The target is the large ribosomal subunit protein bL21 from Clostridia.

Target sequence: MYAIIMTGGKQYRVSEGDVLRVEKLPVAAGEKVVLDKVLAVGEGADLQVGTPYVNGARVTATVEAQGKGKKIIVFKYKPKKNYRRKQGHRQPYTRLRIEKIEVQ

Starting minibinder sequence: GKYRVKKVKANGKRFRLYFRKDGPYKITILIKDDDDPKGEILQRVTFNGENKDSLYDEFEIIIPFVFREILNDDDVDIDLEALKKFLKKVLNSQ

All structures and binding effects here are computed rather than measured, and could be mistaken.

## Variant 1: E58→M

The binder's E58, on helix 1, rests against target P52. In silico, the E58→M variant's affinity improves over the starting design, and the change is kept. Methionine retains that contact and also reaches target L39, V49 and T51. A flexible, nonpolar side chain probably suits this largely hydrophobic patch better than a charged one.

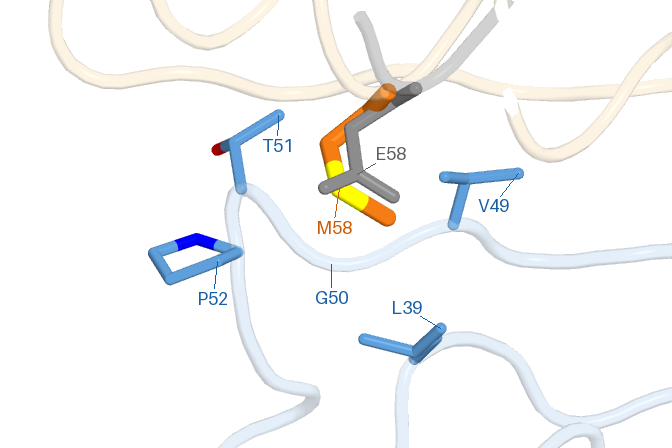
E58→M beside target L39, V49, T51 and P52, with the old side chain gray, the new one orange and target residues blue. Here and below, any dashes link polar atoms that lie close in one sampled model; the text goes by what most predictions agree on, which may be fewer bonds.

## Variant 2: R44→T

On binder strand 4, R44 makes backbone hydrogen bonds with target A45 and L47 and a salt bridge with target D46. Adding R44→T should make binding weaker than in the best design so far, so it is dropped. Threonine preserves the backbone pairing but loses the salt bridge, the likely cost.

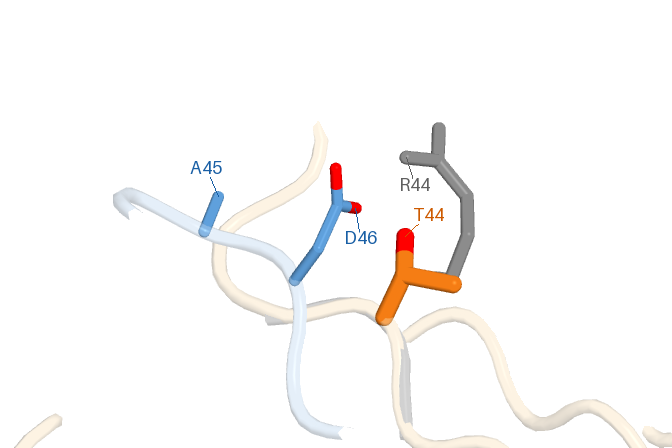
R44→T beside target A45 and D46.

## Variant 3: Q43→H/R44→W/E69→Y

Binder Q43 hydrogen-bonds to the backbone of target A45, while R44 and E69 form salt bridges with target D46 and R13, respectively. Together, the substitutions greatly reduce predicted affinity and are discarded. H43 adds a hydrogen bond to target Y2, W44 makes one to target D46, and Y69 touches target Y2. Both salt bridges vanish, however, and binder T46 leaves target Q48. The new contacts apparently cannot make up for these losses.

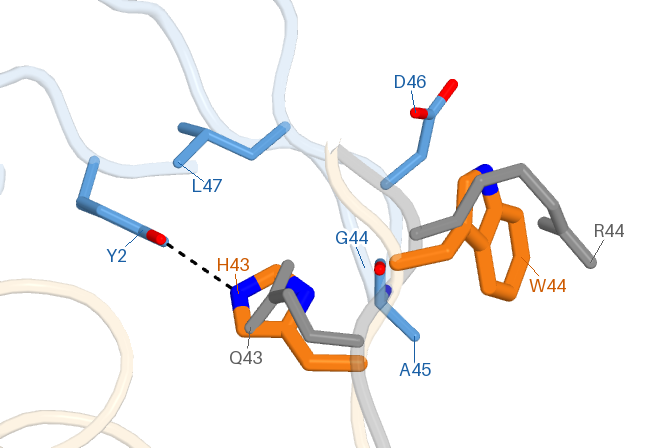
Q43→H/R44→W beside target Y2, A45, D46 and L47.

## Variant 4: R44→K/I62→V

Binder R44 pairs with target D46, and I62, on helix 1, lies against target I4 and V49. The variant is predicted to bind less strongly than the best design so far and is set aside. Lysine, though positive, touches target D46 without forming a salt bridge, and the shorter valine no longer reaches target I4. Either loss could be responsible.

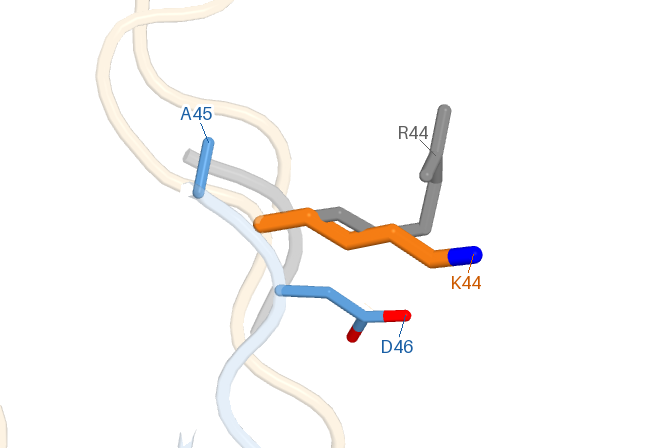
R44→K beside target A45 and D46.

## Variant 5: T46→I/N48→Q

On strand 4, binder T46 pairs with the backbone of target L47 and V49 and touches target Q48; binder N48 has a backbone hydrogen bond to target T51. The variant's computed affinity comes out far behind the best design so far, and neither change stays. The hydrogen bonds survive, but I46 loses target Q48. Threonine may suit that polar neighbour better, though this hardly explains so large a drop.

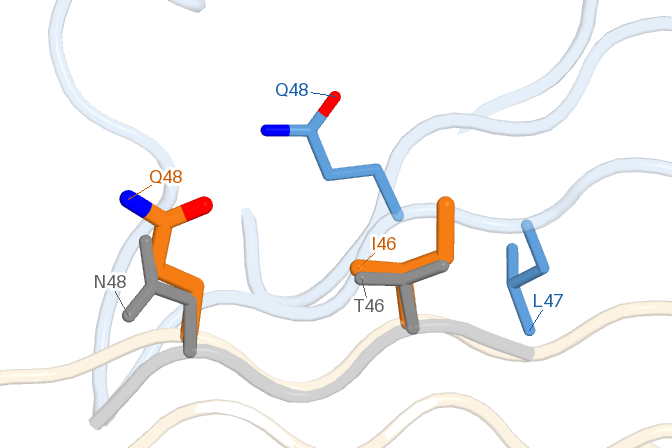
T46→I/N48→Q beside target L47 and Q48.

## Variant 6: I41→L/I62→L

The binder's loop residue I41 grazes target A45, and I62 contacts target I4 and V49. In silico, affinity declines relative to the best design so far, so both isoleucines remain. The leucines keep the same partners, leaving the decline unexplained by contacts alone; side-chain shape may matter.

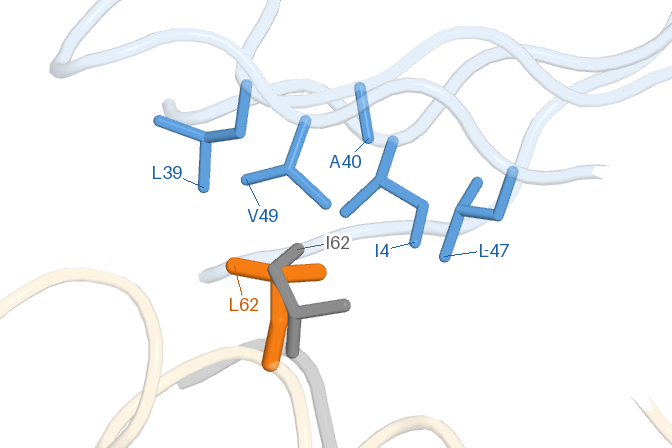
I62→L among target I4, L39, A40, L47 and V49.

## Variant 7: F86→I

F86 sits on binder helix 2, without lasting contact with the target. Adding F86→I should make binding little different, and it is not adopted. Isoleucine also stays off the interface, which fits the neutral result.

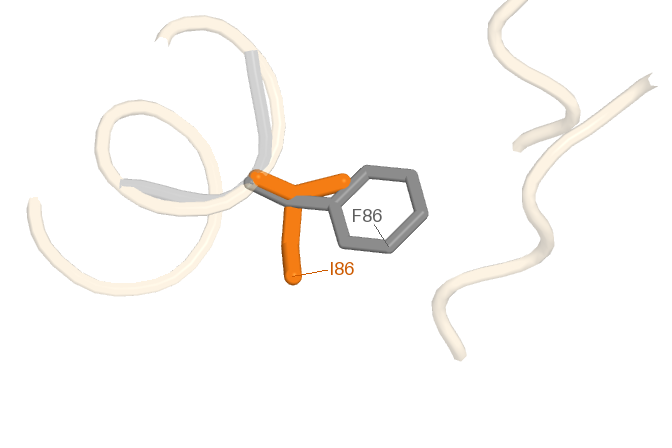
F86→I, with no target residue near enough to draw.

## Variant 8: M58→F/L83→Y

Binder M58 nestles against target L39, V49, T51 and P52, while L83, on helix 2, has no regular target partner. The substitutions sharply reduce predicted affinity and are rejected. The variant cannot be placed reliably on the target, so its contacts are unknown. A rigid ring might fit poorly at 58, or tyrosine might disturb the binder's fold.

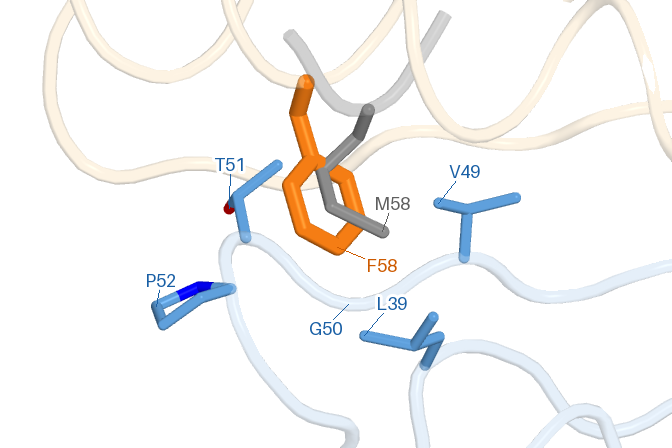
M58→F beside target L39, V49, T51 and P52.

## Variant 9: F65→L/E69→D

On helix 1, binder F65 touches target I4, Q11 and R13, and E69 forms a salt bridge with that arginine. The variant is expected to bind about as strongly as the best design so far, which stands. D69 keeps the bridge, while L65 loses target R13, Q43 eases away from target A45, and I62 loses target I4. The surviving charge pair and nonpolar contact at 65 may be enough.

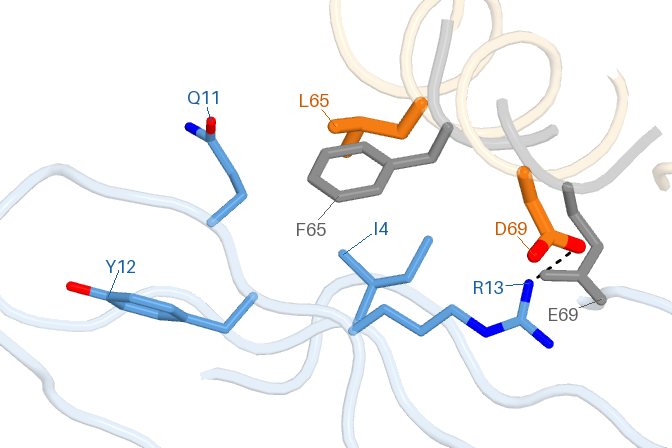
F65→L/E69→D beside target I4, Q11, Y12 and R13.

## Variant 10: D34→E/E40→K

D34 and E40 are binder loop residues that do not consistently meet the target. The variant's modelled affinity comes out ahead of the best design so far, and both changes are carried forward. Neither new residue engages the target, and binder I62 loses target I4, so contacts do not explain the gain. The binder's less negative charge could contribute.

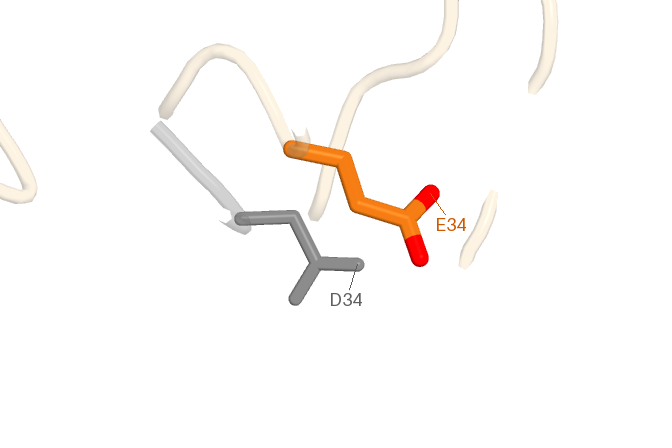
D34→E, with no target residue close enough to show.

## Variant 11: R44→W/V45→Y/T46→V

Binder R44 and T46 pair with the target's backbone and touch its D46 and Q48; between them, V45 brushes target L47 and V49. In silico, affinity falls far below the best design so far, and the changes are dropped. No dependable bound arrangement emerges. Altering these neighbours together may disrupt the strand pairing, but none can be blamed alone.

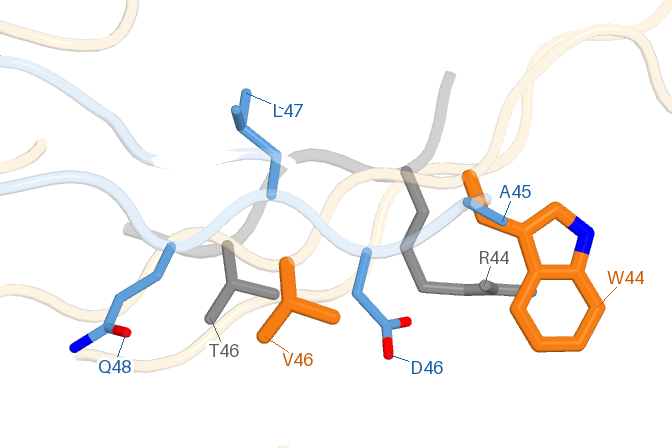
R44→W/T46→V beside target A45, D46, L47 and Q48.

## Variant 12: V8→S/G23→S/K85→E

Binder V8 on strand 1, G23 on strand 2 and K85 on helix 2 all lack persistent target contacts. Adding these changes should make binding tighter, and they join the best design so far. The new residues also stay off the interface, but binder I70 now touches target Y2. Any benefit is probably indirect and cannot be assigned to one change.

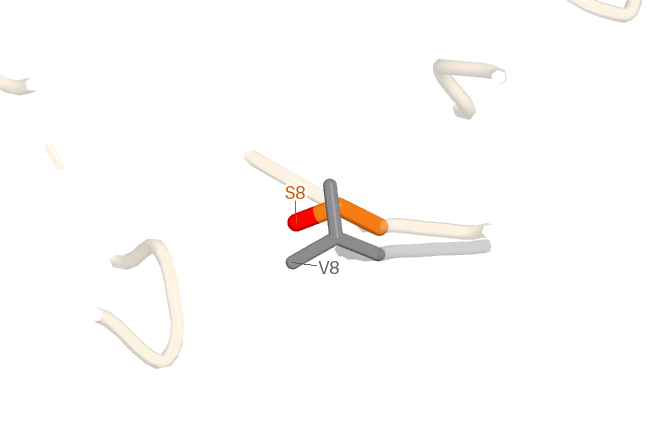
V8→S, with no target residue within drawing range.

## Variant 13: I27→V/L30→K/F86→I

Binder I27 and L30, on strand 3, lie outside the interface, as does F86. The substitutions are roughly neutral for predicted affinity and are not kept. The new residues find no target partners. Elsewhere, binder R68 gains a hydrogen bond to target Q11, while Q43 and I70 stop resting against target A45 and Y2. These shifts may cancel.

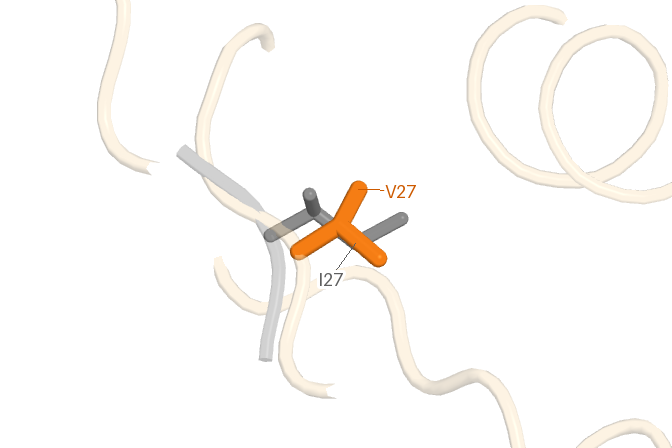
I27→V, with no target residue nearby to show.

## Variant 14: M58→H/I61→V/I62→F

Along helix 1, binder M58 contacts target L39, V49, G50 and P52, I61 meets target Q11, and I62 meets target V49. The variant is predicted to bind far less strongly than the best design so far and is discarded. H58 hydrogen-bonds to the backbone of target G50 but loses target L39, V61 loses its partner, and F62 adds target I4, L39 and A40. Binder N48 and G49 gain backbone hydrogen bonds, yet Q43, T46 and F65 lose target Y2, Q48 and Q11, respectively. The new rings may shift how the binder sits.

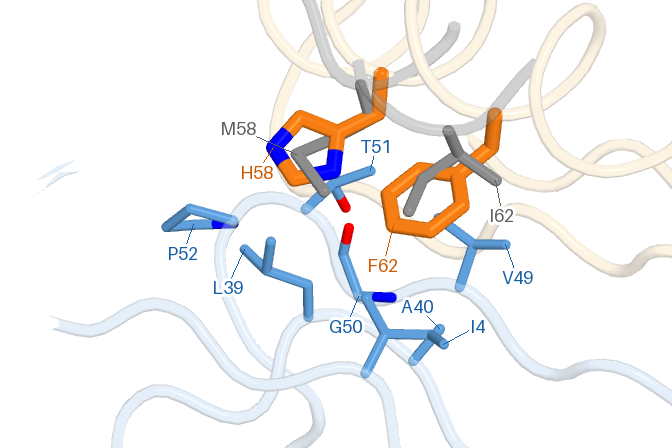
M58→H/I62→F among target I4, L39, A40, V49, G50 and P52.

## Variant 15: R44→T/I61→L/F65→M

Binder R44 bridges to target D46, I61 touches target Q11, and F65 covers target I4, Q11, Y12 and R13. Computed affinity comes out behind the best design so far, which is retained. L61 keeps its partner, but T44 loses the salt bridge and M65 loses target Y12 and R13. Binder I62 and E69 gain contact with target I4 and R13, while Q43 loses target Y2. Since R44→T was unfavorable alone, it plausibly contributes here.

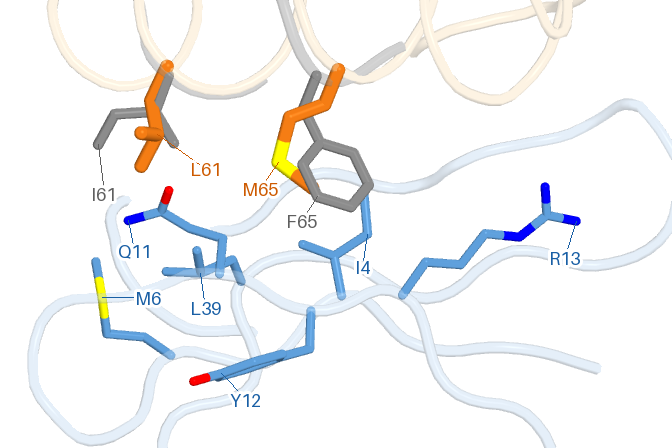
I61→L/F65→M beside target I4, Q11, Y12 and R13.

## Variant 16: R44→Y/M58→W/I70→L

Binder R44 pairs with target D46, M58 occupies the patch around target V49, and I70 touches target Y2. In silico, affinity declines steeply relative to the best design so far, and the changes are rejected. W58 hydrogen-bonds to the backbone of target G50 and P52, and binder N48, G49 and E69 gain contacts. However, the salt bridge at 44 disappears, and both L70 and Q43 lose target Y2. Those losses, or tryptophan's bulk, may outweigh the gains.

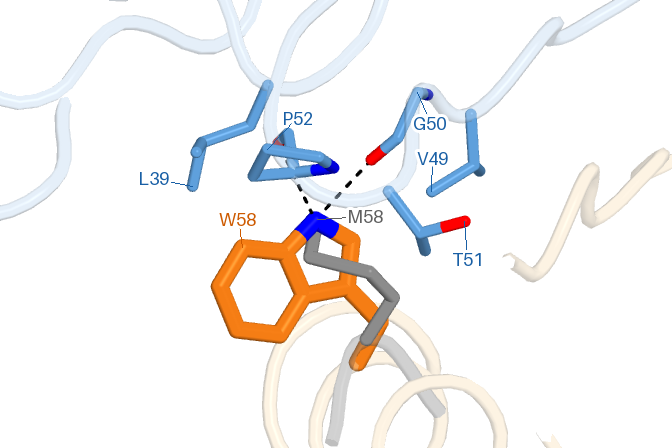
M58→W beside target L39, V49, G50, T51 and P52.

## Variant 17: I62→F

Binder I62 leans on target V49. Adding I62→F should make binding much weaker, so isoleucine stays. The ring also reaches target I4, L39 and A40, but binder Q43, T46 and I61 lose target Y2, Q48 and Q11, respectively. This isolated change suggests that a bulky residue can gain neighbours while prying the surrounding interface loose, which may also help explain variant 14.

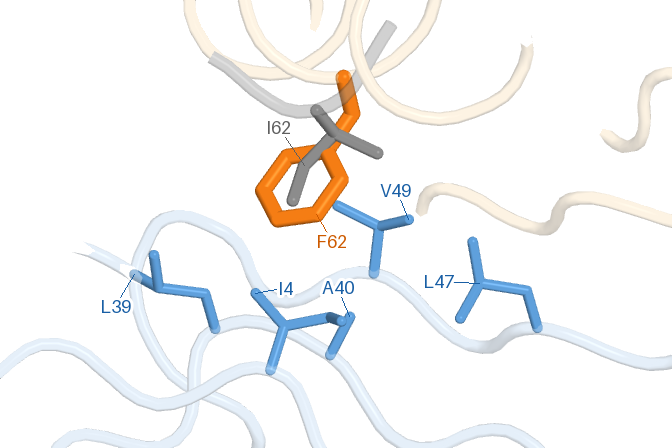
I62→F among target I4, L39, A40, L47 and V49.

## Variant 18: I41→V

Binder I41 makes only glancing contact with target A45. The I41→V substitution is essentially neutral for predicted affinity and is not adopted. Valine skims the same residue, suggesting that this loop position contributes little. Binder Q43 loses its hydrogen bond to target Y2 at no evident cost.

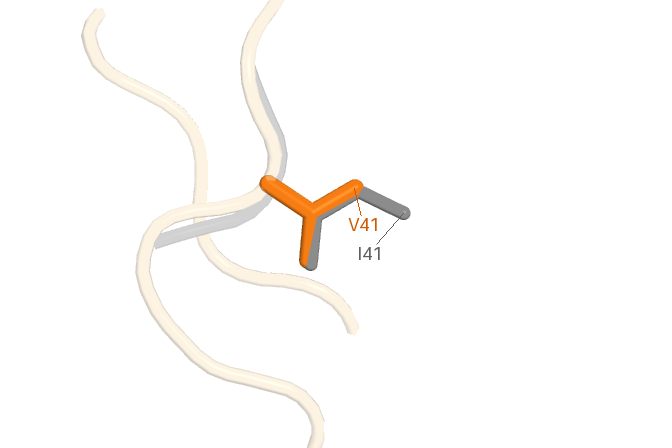
I41→V, with no target residue close enough to draw.

## The resulting design

The best design overall carries V8→S/G23→S/D34→E/E40→K/E58→M/K85→E. It is predicted to bind far better than the start, and its interface is modelled with confidence.

Final sequence: GKYRVKKSKANGKRFRLYFRKDSPYKITILIKDEDDPKGKILQRVTFNGENKDSLYDMFEIIIPFVFREILNDDDVDIDLEALKEFLKKVLNSQ

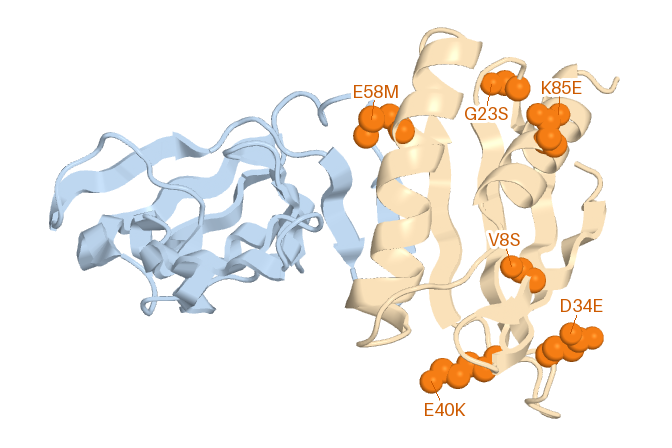
The whole final complex, with the target pale blue, the binder pale orange and side chains that differ from the start as orange spheres.

## What the target wants

The predictions favor a binder strand, positions 43–47, paired with the backbone of target A45, L47 and V49. They prefer arginine at 44 for its salt bridge to target D46: every variant replacing it fares worse, although only threonine is tested alone. Polar Q43 and T46 meet target Y2 and Q48, while nonpolar V45 and F47 meet target L47 and V49.

On binder helix 1, they favor flexible methionine at 58 against target L39, V49 and P52, and isoleucine at 62 against target V49. Nonpolar I61, F65 and I70 cover the target surface formed by Y2, I4 and Q11–R13. Leucine at 65 with aspartate at 69 is tolerated, and changes outside the interface can help for unclear reasons.

They argue against losing the salt bridge at 44, or placing glutamate at 58 or phenylalanine at 62. Rings at 58 and nonpolar replacements at 46 also look risky, though they appear only alongside other changes.